We start with a nanobody of 113 residues, modelled against the strands and neighbouring loops of its target, the NIF system FeS cluster assembly NifU N-terminal domain-containing protein from Campylobacterota. Every structure and every verdict on binding here comes from computation, and none has been measured.

Here is the target: MENTLNQEIIEHLMHPKNYGPLENPTGVGVGHSEESGEFVIFYLSCEAETLNGVGYATNGCHDTVVLGSMFTEMIKGETLSYAAAAAEKLREKVAQGPAKQQACAQMVLTAFEAAQINQRHRHEGSDEELHAIEIDMKCEVEG

And here is the starting binder: QVQLVESGGGLVQPGRSLRLSCAASGYTGRIIFMAWYRQAPGKQRELVASILGSRLIRYADSVKGRFTISRDNGKNTVYLQMNSLKPEDTAVYYCNVDGSPYWGQGTQVTVSS

This is the structural model for those sequences.
């Protein structure tokens, strides 16, 4: 079990999946921290409630890169309902871990939430290019 | 593949101004995040200024009030207007877009009397 999880993490670290923009996203969201200057951009493309495409980008640490890669692979090709459940499971899983991982997951998941908000705004006729949500992140330095 | 070209650096006296430009090419889609970083000898690269979308702008404390970031809405170009330059602003300045792992050569800014 631990070897399989470690191998999965190493794969996402060495070869991040879904990194980068989508050409024609239906929603773009950003989770960002004024305090740290870190961000996650989340791109999604939906047709009839199915995530046909997902992408992300970040200037954050390796944990953020890995969590973005794992989450986007988990939800790509799935429904928005499935993705919401996956997001909640990720929050629960990292809650048992270090505060840094919790903050990194919060950045990724907030960006996803923002992307869904942007998608809803676009469906409502908005010309909004993205939606951004500021996150109050804890200090990066931790013993 | 993203290619970044920085320009506009030079040697100037303290109190003077410089305007940096960065052209990004090879990017698919609209660039969301554009930023300037700098790296002085023996130091880590640090964020100087960033713009997220069209209006979310952030500055490092050391440059607030002196530097202004802007972008061309119709192009993949970001600018950094640097006023009231100080010797501690001496560094190689780099731009980056959307957290790209690709960096340009940078442009040297030297502030010296």
């Amino acid at each position: 079990m631990e070897n399989t999880l470690n191998q999965e993490i190493i794969e996402h670290l060495m070869h991040p999946k879904n990194y980068g923009p989508l050409e024609n996203p239906t929603g773009v969201g950003v989770g960002h921290s004024e305090e740290s200057g870190e961000f996650v951009i989340f791109y999604l493309s939906c047709e009839a409630e199915t995530l046909n495409g997902v992408g992300y980008a970040t200037n954050g640490c390796h944990d953020t890169v890995v969590l973005g890669s794992m989450f986007t692979e988990m939800i790509k090709g799935e429904t928005l309902s499935y993705a919401a459940a996956a997001a909640e499971k990720l929050r629960e899983k990292v809650a048992q871990g270090p505060a840094k991982q919790q903050a990194c997951a919060q950045m990724v998941l907030t960006a996803f939430e923002a992307a869904q908000i942007n998608q809803r705004h676009r469906h409502e006729g908005s010309d909004e290019e993205l939606h951004a949500i500021e996150i109050d992140m804890k200090c990066e330095v931790e013993g | 593949q993203v290619q970044l070209v920085e320009s506009g650096g030079g040697l100037v006296q303290p109190g003077r101004s410089l305007r940096l430009s960065c052209a990004a090419s090879g990017y698919t889609g609209r660039i969301i995040f554009m930023a300037w970083y700098r790296q002085a000898p023996g130091k880590q690269r640090e964020l100087v200024a960033s713009i997220l979308g069209s209006r979310l702008i952030r500055y490092a404390d050391s440059v607030k009030g002196r530097f202004t970031i802007s972008r061309d809405n119709g192009k993949n170009t970001v600018y950094l207007q640097m006023n009231s330059l100080k010797p501690e602003d001496t560094a190689v300045y780099y731009c980056n877009v959307d957290g790209s792992p690709y960096w340009g050569q940078g442009t040297q800014v030297t502030v010296s009397s």

I number each chain sequentially, without an antibody scheme. In the binder's CDR1, I32 rests on the target's V28, I41, Y43 and L130, F33 meets target F39, and R30 pairs with target E129. From CDR2, L52 covers target V30 and H32, while R58 reaches the target loop around E35. From CDR3, D98 sits against target I41 and Y43, and G99 hydrogen bonds to target Y19. Each mutant is made from the best design so far, which I'll call the parent.

Let's begin with L56R in CDR2, where the leucine only grazes the target's H32 and A132. With this swap, the binder is predicted to hold the target about as tightly as before. The arginine settles against target A132, apparently adding too little to matter, so we keep the parent.

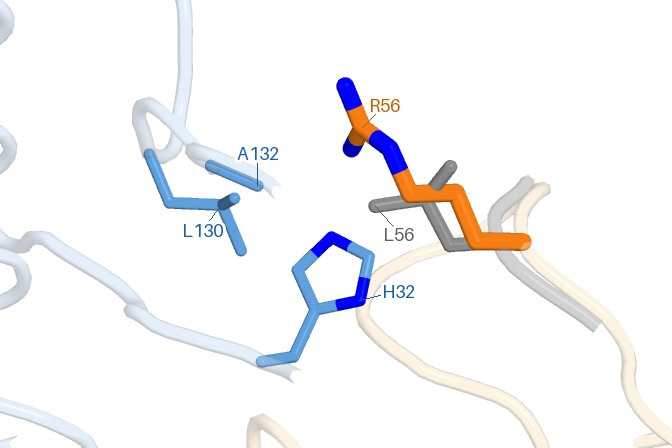
Binder swap L56R near target H32, L130 and A132, with the old side chain in gray, the new one in orange and the target's residues in blue. The close-ups each come from a single predicted structure, whose polar contacts are dashed; only those that persist from model to model count as bonds in the text.

Nearby in CDR2, S54L replaces a serine that just brushes the target's E129. I'd call it neutral for predicted binding. The leucine finds no lasting partner on the target, which suggests that its extra hydrophobic surface goes unused. The serine stays.

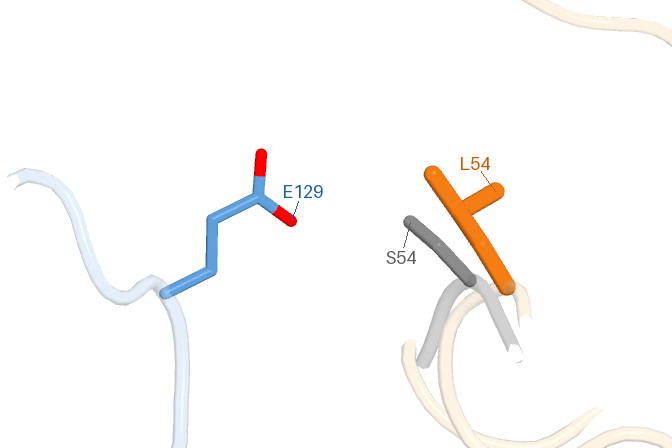
Binder swap S54L, shown with target E129.

Now take F33I in CDR1, where the phenylalanine leans on the target's F39. If this mutant is tested, it is expected to come out ahead of the parent. The isoleucine keeps target F39 and also reaches I41, although the binder's I32 loses touch with target Y43. A compact side chain that branches close to the backbone probably fits this hydrophobic strand surface better than a flat ring. We carry F33I forward as the new parent.

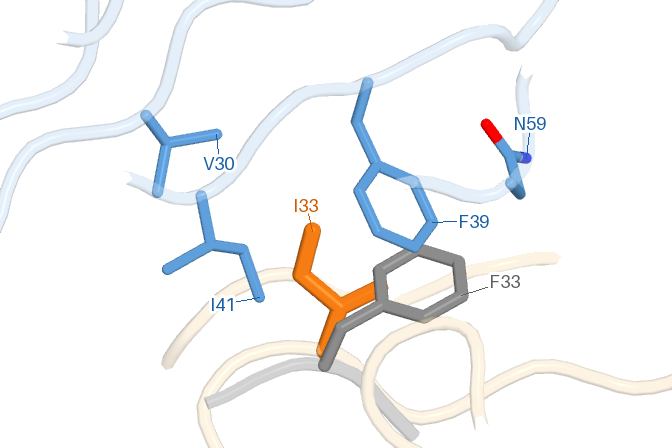
Binder swap F33I beside target V30, F39, I41 and N59.

The swap L52S changes a CDR2 leucine that lies across the target's V30, H32 and L130. With serine there, the binder is predicted to bind far less tightly. The mutant cannot be placed reliably on the target, so I have no new contacts to describe. My inference is that a small polar side chain gives up the nonpolar cover that leucine provided. We keep L52.

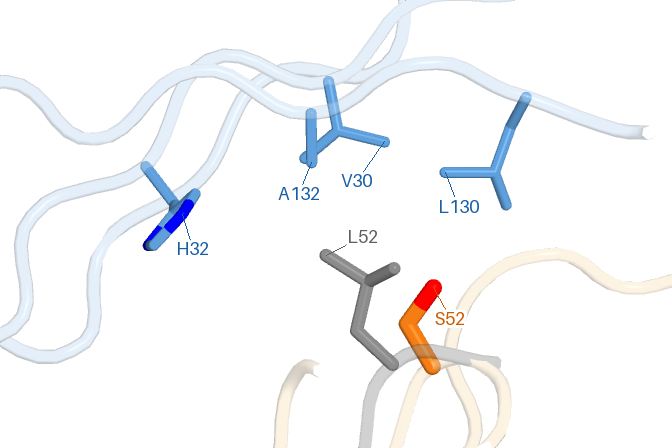
Binder swap L52S with target V30, H32, L130 and A132.

What about G29L? This CDR1 glycine makes no consistent contact with the target. On the prediction, I'd call the swap a loser. The leucine does reach target P21 and E23, but the binder's R58 loses its hydrogen bond to the backbone of target E34. Perhaps the added bulk shifts how the binder sits, or the loop needs glycine's flexibility. Either way, a new contact does not guarantee a gain, and the parent stands.

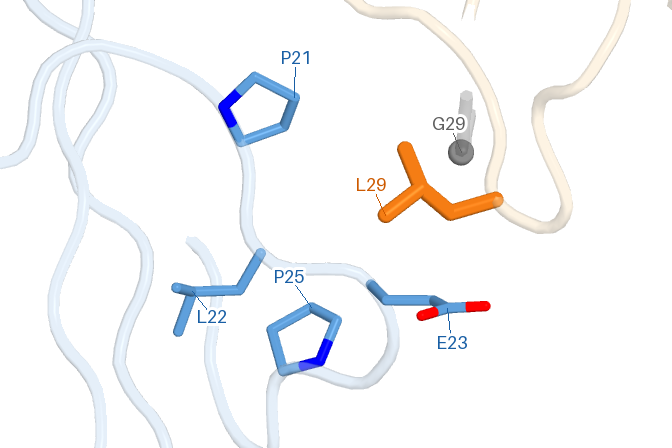
Binder swap G29L next to target P21, L22, E23 and P25.

Over in CDR3, G99D replaces the glycine whose backbone hydrogen bonds to the target's Y19. Put to the test, this mutant would be expected to fall far behind the parent. No dependable binding arrangement emerges. The site may lack room for a side chain, or the loop may need a backbone shape that glycine adopts most easily. We leave this swap behind.

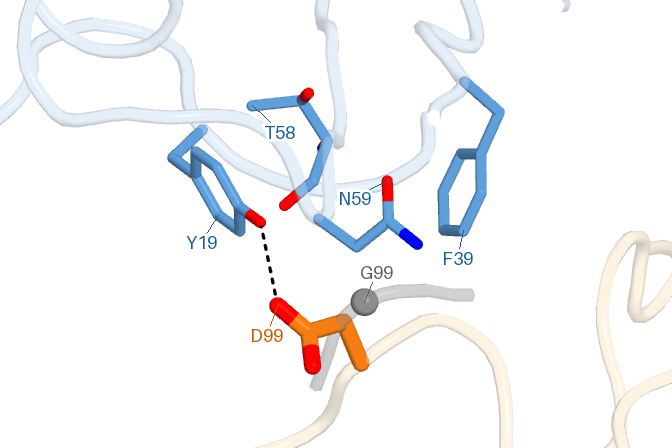
Binder swap G99D among target Y19, F39, T58 and N59.

One position earlier comes D98Y, at an aspartate that rests against the target's I41 in the parent. With tyrosine, modelled binding is much weaker. Where this mutant would sit is uncertain, so I can only suggest that the ring is too large or that the lost charge matters. The aspartate stays.

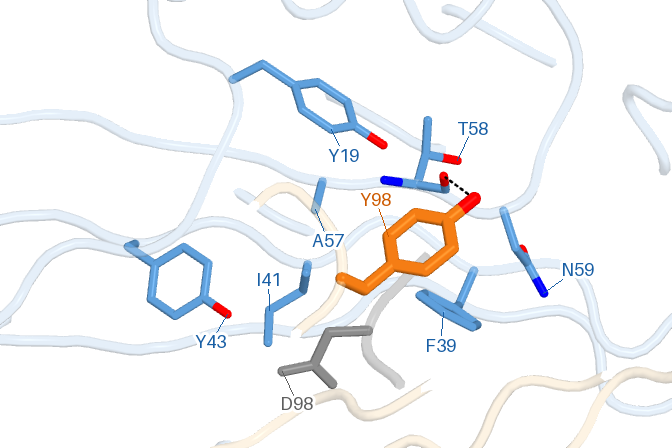
Binder swap D98Y with target Y19, F39, I41, Y43, A57, T58 and N59.

Back in CDR1, I33Y replaces the isoleucine that touches the target's F39 and I41. I'd call this one a predicted loss. Like the original phenylalanine, tyrosine meets target F39 but misses I41, and here the hydrogen bond from binder G99 to target Y19 goes too. That supports the idea that a ring is a poorer shape for this spot, and we keep I33.

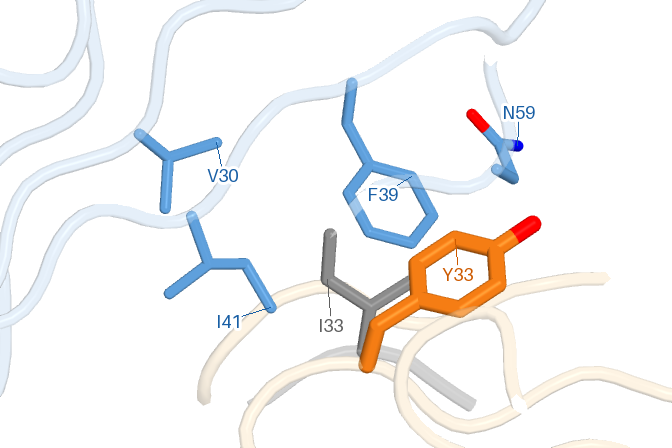
Binder swap I33Y beside target V30, F39, I41 and N59.

Next is G99L, again at the CDR3 glycine that bonds through its backbone to target Y19. In a test, the prediction is that it would trail the parent badly. Yet the leucine touches target F39, A57, T58 and N59. Elsewhere, binder T28 gains a hydrogen bond to target E23, binder I32 regains target Y43, and binder L52 reaches target F39. Against that, I32 lets go of target L130, and binder D98 leaves target I41. The contacts alone don't explain so large a drop. Since aspartate also fared poorly, I suspect that a side chain here strains the loop or displaces the binder. We keep the glycine.

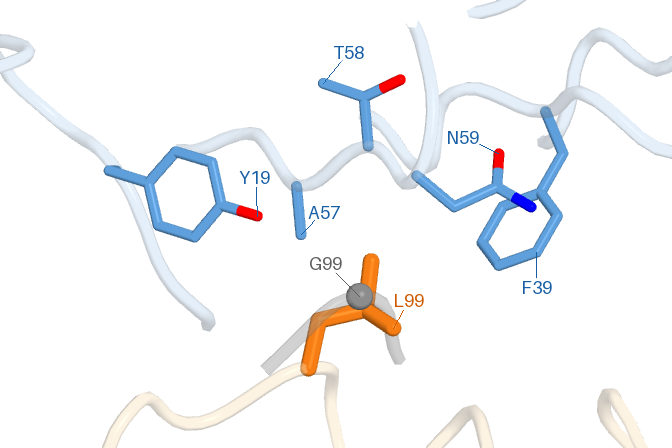
Binder swap G99L among target Y19, F39, A57, T58 and N59.

Consider I32L, at the CDR1 isoleucine nestled against the target's V28, I41 and L130. With leucine, the binder is predicted to hold on far more weakly, and it has no trustworthy placement on the target. These side chains have the same atoms and differ in where they branch, so the site probably selects for shape as well as hydrophobicity. The parent is unchanged.

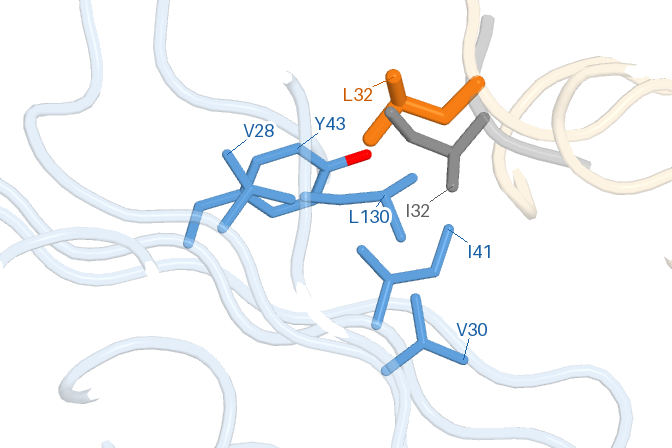
Binder swap I32L with target V28, V30, I41, Y43 and L130.

In the same loop, R30I replaces an arginine that lies along the target's E129 and forms a salt bridge with it. I'd call it a loser for computed binding. Isoleucine still touches that glutamate but offers no positive charge, and the missing salt bridge is the likely cost. We keep R30.

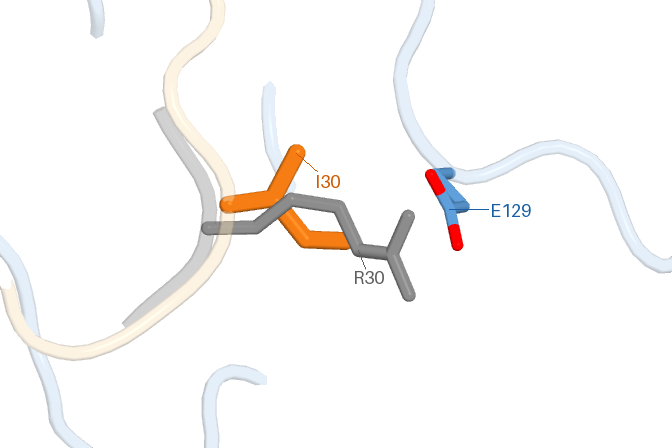
Binder swap R30I opposite target E129.

The mutant R30Y puts a tyrosine in place of that same partner of target E129. If tested, it is expected to land far behind the parent. The ring also touches the glutamate without a salt bridge, which again points to charge, though the contacts don't tell us why tyrosine does worse than isoleucine. Arginine remains.

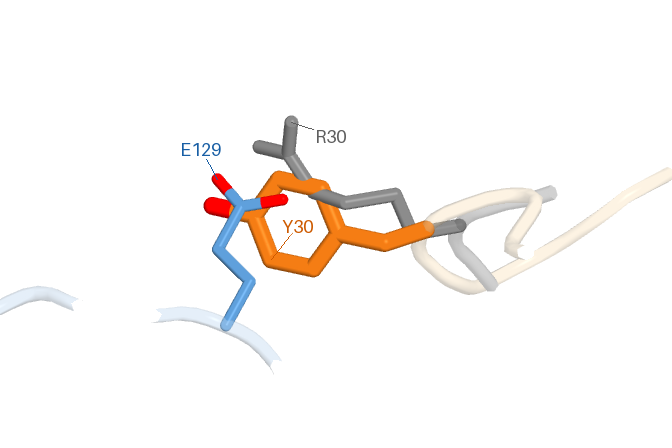
Binder swap R30Y opposite target E129.

Now D98N, at the CDR3 aspartate resting on the target's I41. With asparagine, predicted binding is far weaker. The contact with target I41 survives, so packing offers no explanation. Asparagine is nearly the same size but neutral, and it has a hydrogen bond donor where aspartate has an acceptor. Taken with D98Y, this suggests that the carboxylate itself matters, and we keep it.

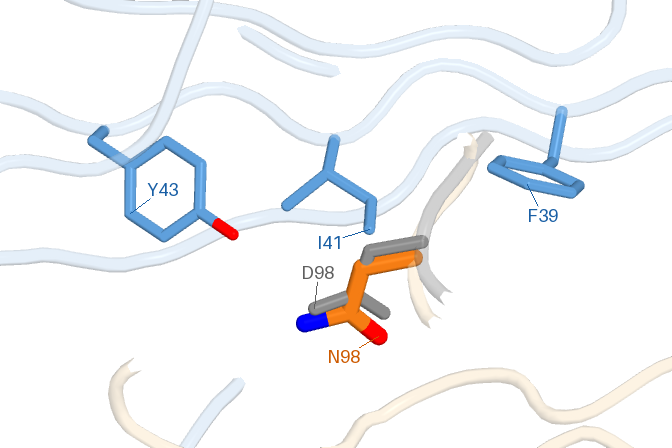
Binder swap D98N near target F39, I41 and Y43.

The swap I33L takes us to the CDR1 isoleucine spanning target F39 and I41. I'd call it a heavy loss for predicted binding. The mutant finds no convincing position on the target. Of the residues tried here, only isoleucine branches at the beta carbon, next to the backbone, and that may be what lets it fit. It stays in the parent.

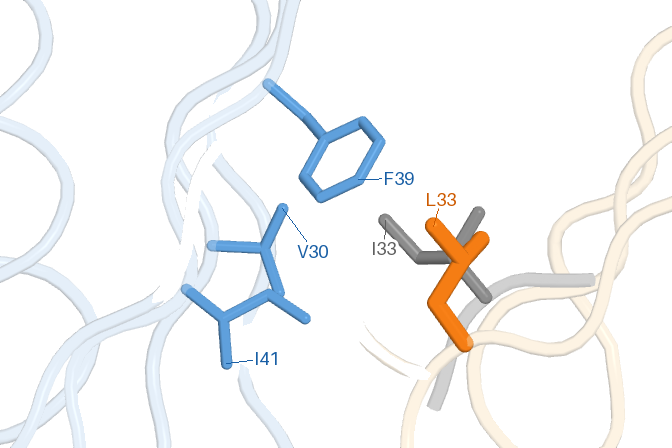
Binder swap I33L beside target V30, F39 and I41.

We come to L56R again, this time in the parent carrying F33I, where the CDR2 leucine still just skims target H32 and A132. If this mutant is tested, it is predicted to beat the parent. The arginine makes only glancing contact with target H32, E34 and A132, while binder I32 recovers target Y43. A positive charge near the target's acidic E34 may help, as may a small shift in seating, but such light contacts don't settle the cause. The same swap was neutral before F33I, so its value seems to depend on the background. We carry L56R forward.

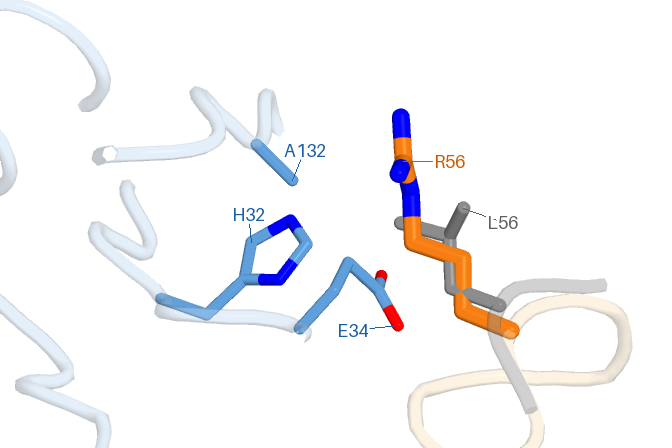
Binder swap L56R with target H32, E34 and A132.

Further along CDR2, R58Y replaces an arginine that hydrogen bonds to the backbone of target E34 and E35 and lies against E34, S36 and G37. With tyrosine, the binder is predicted to bind far more tightly. The ring rests on target E35, S36 and G37, without the arginine's hydrogen bonds. Small residues such as serine and glycine leave the backbone exposed, and a flat ring may cover it well while giving up less freedom than a long, flexible arginine. We keep R58Y.

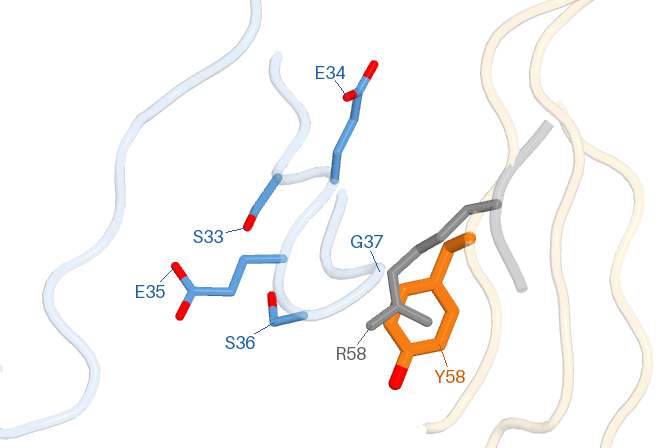
Binder swap R58Y along target S33, E34, E35, S36 and G37.

That makes the best design the one combining F33I, L56R and R58Y. It is predicted to bind far better than the start, and its interface is modelled with confidence. In this complex, binder R56 lies against target H32 and hydrogen bonds to it, and the binder's framework residue L47 touches target G37.

Here is its sequence: QVQLVESGGGLVQPGRSLRLSCAASGYTGRIIIMAWYRQAPGKQRELVASILGSRRIYYADSVKGRFTISRDNGKNTVYLQMNSLKPEDTAVYYCNVDGSPYWGQGTQVTVSS

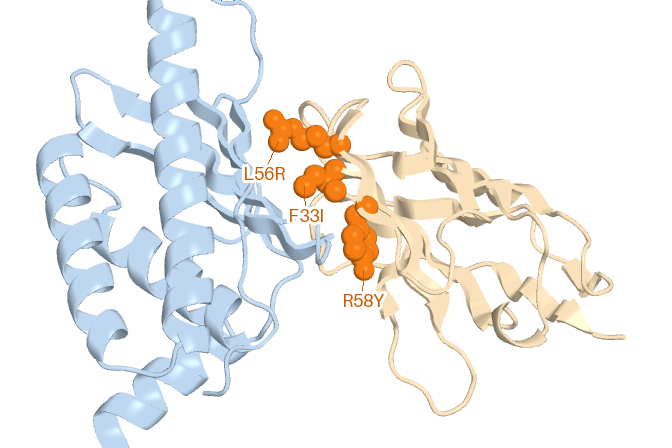
The whole final complex, with the target in pale blue, the binder in pale orange and the side chains changed by F33I, L56R and R58Y as orange spheres.

So what does this target want from a binder? The predictions favor a closely fitted hydrophobic centre, with isoleucines at binder positions 32 and 33 over the target's F39, I41, Y43 and L130, and leucine at binder 52 over target V30 and H32. Around that centre, they favor arginine at binder 30 to pair with target E129, tyrosine at binder 58 on the target loop from E35 to G37, and, once binder I33 is present, arginine at 56 beside target H32. In CDR3, they favor aspartate at 98 against target I41 and glycine at 99, with its backbone bonded to target Y19.

On the binder, the predictions argue against leucine at 32 or 33, rings at 33, shrinking 52 to serine, removing the charge at 30 or 98, and adding bulk to the glycines at 29 and 99. Even swaps that look conservative can be costly here, so they favor matching the exact shape and charge at each of these sites over simply touching more of the target.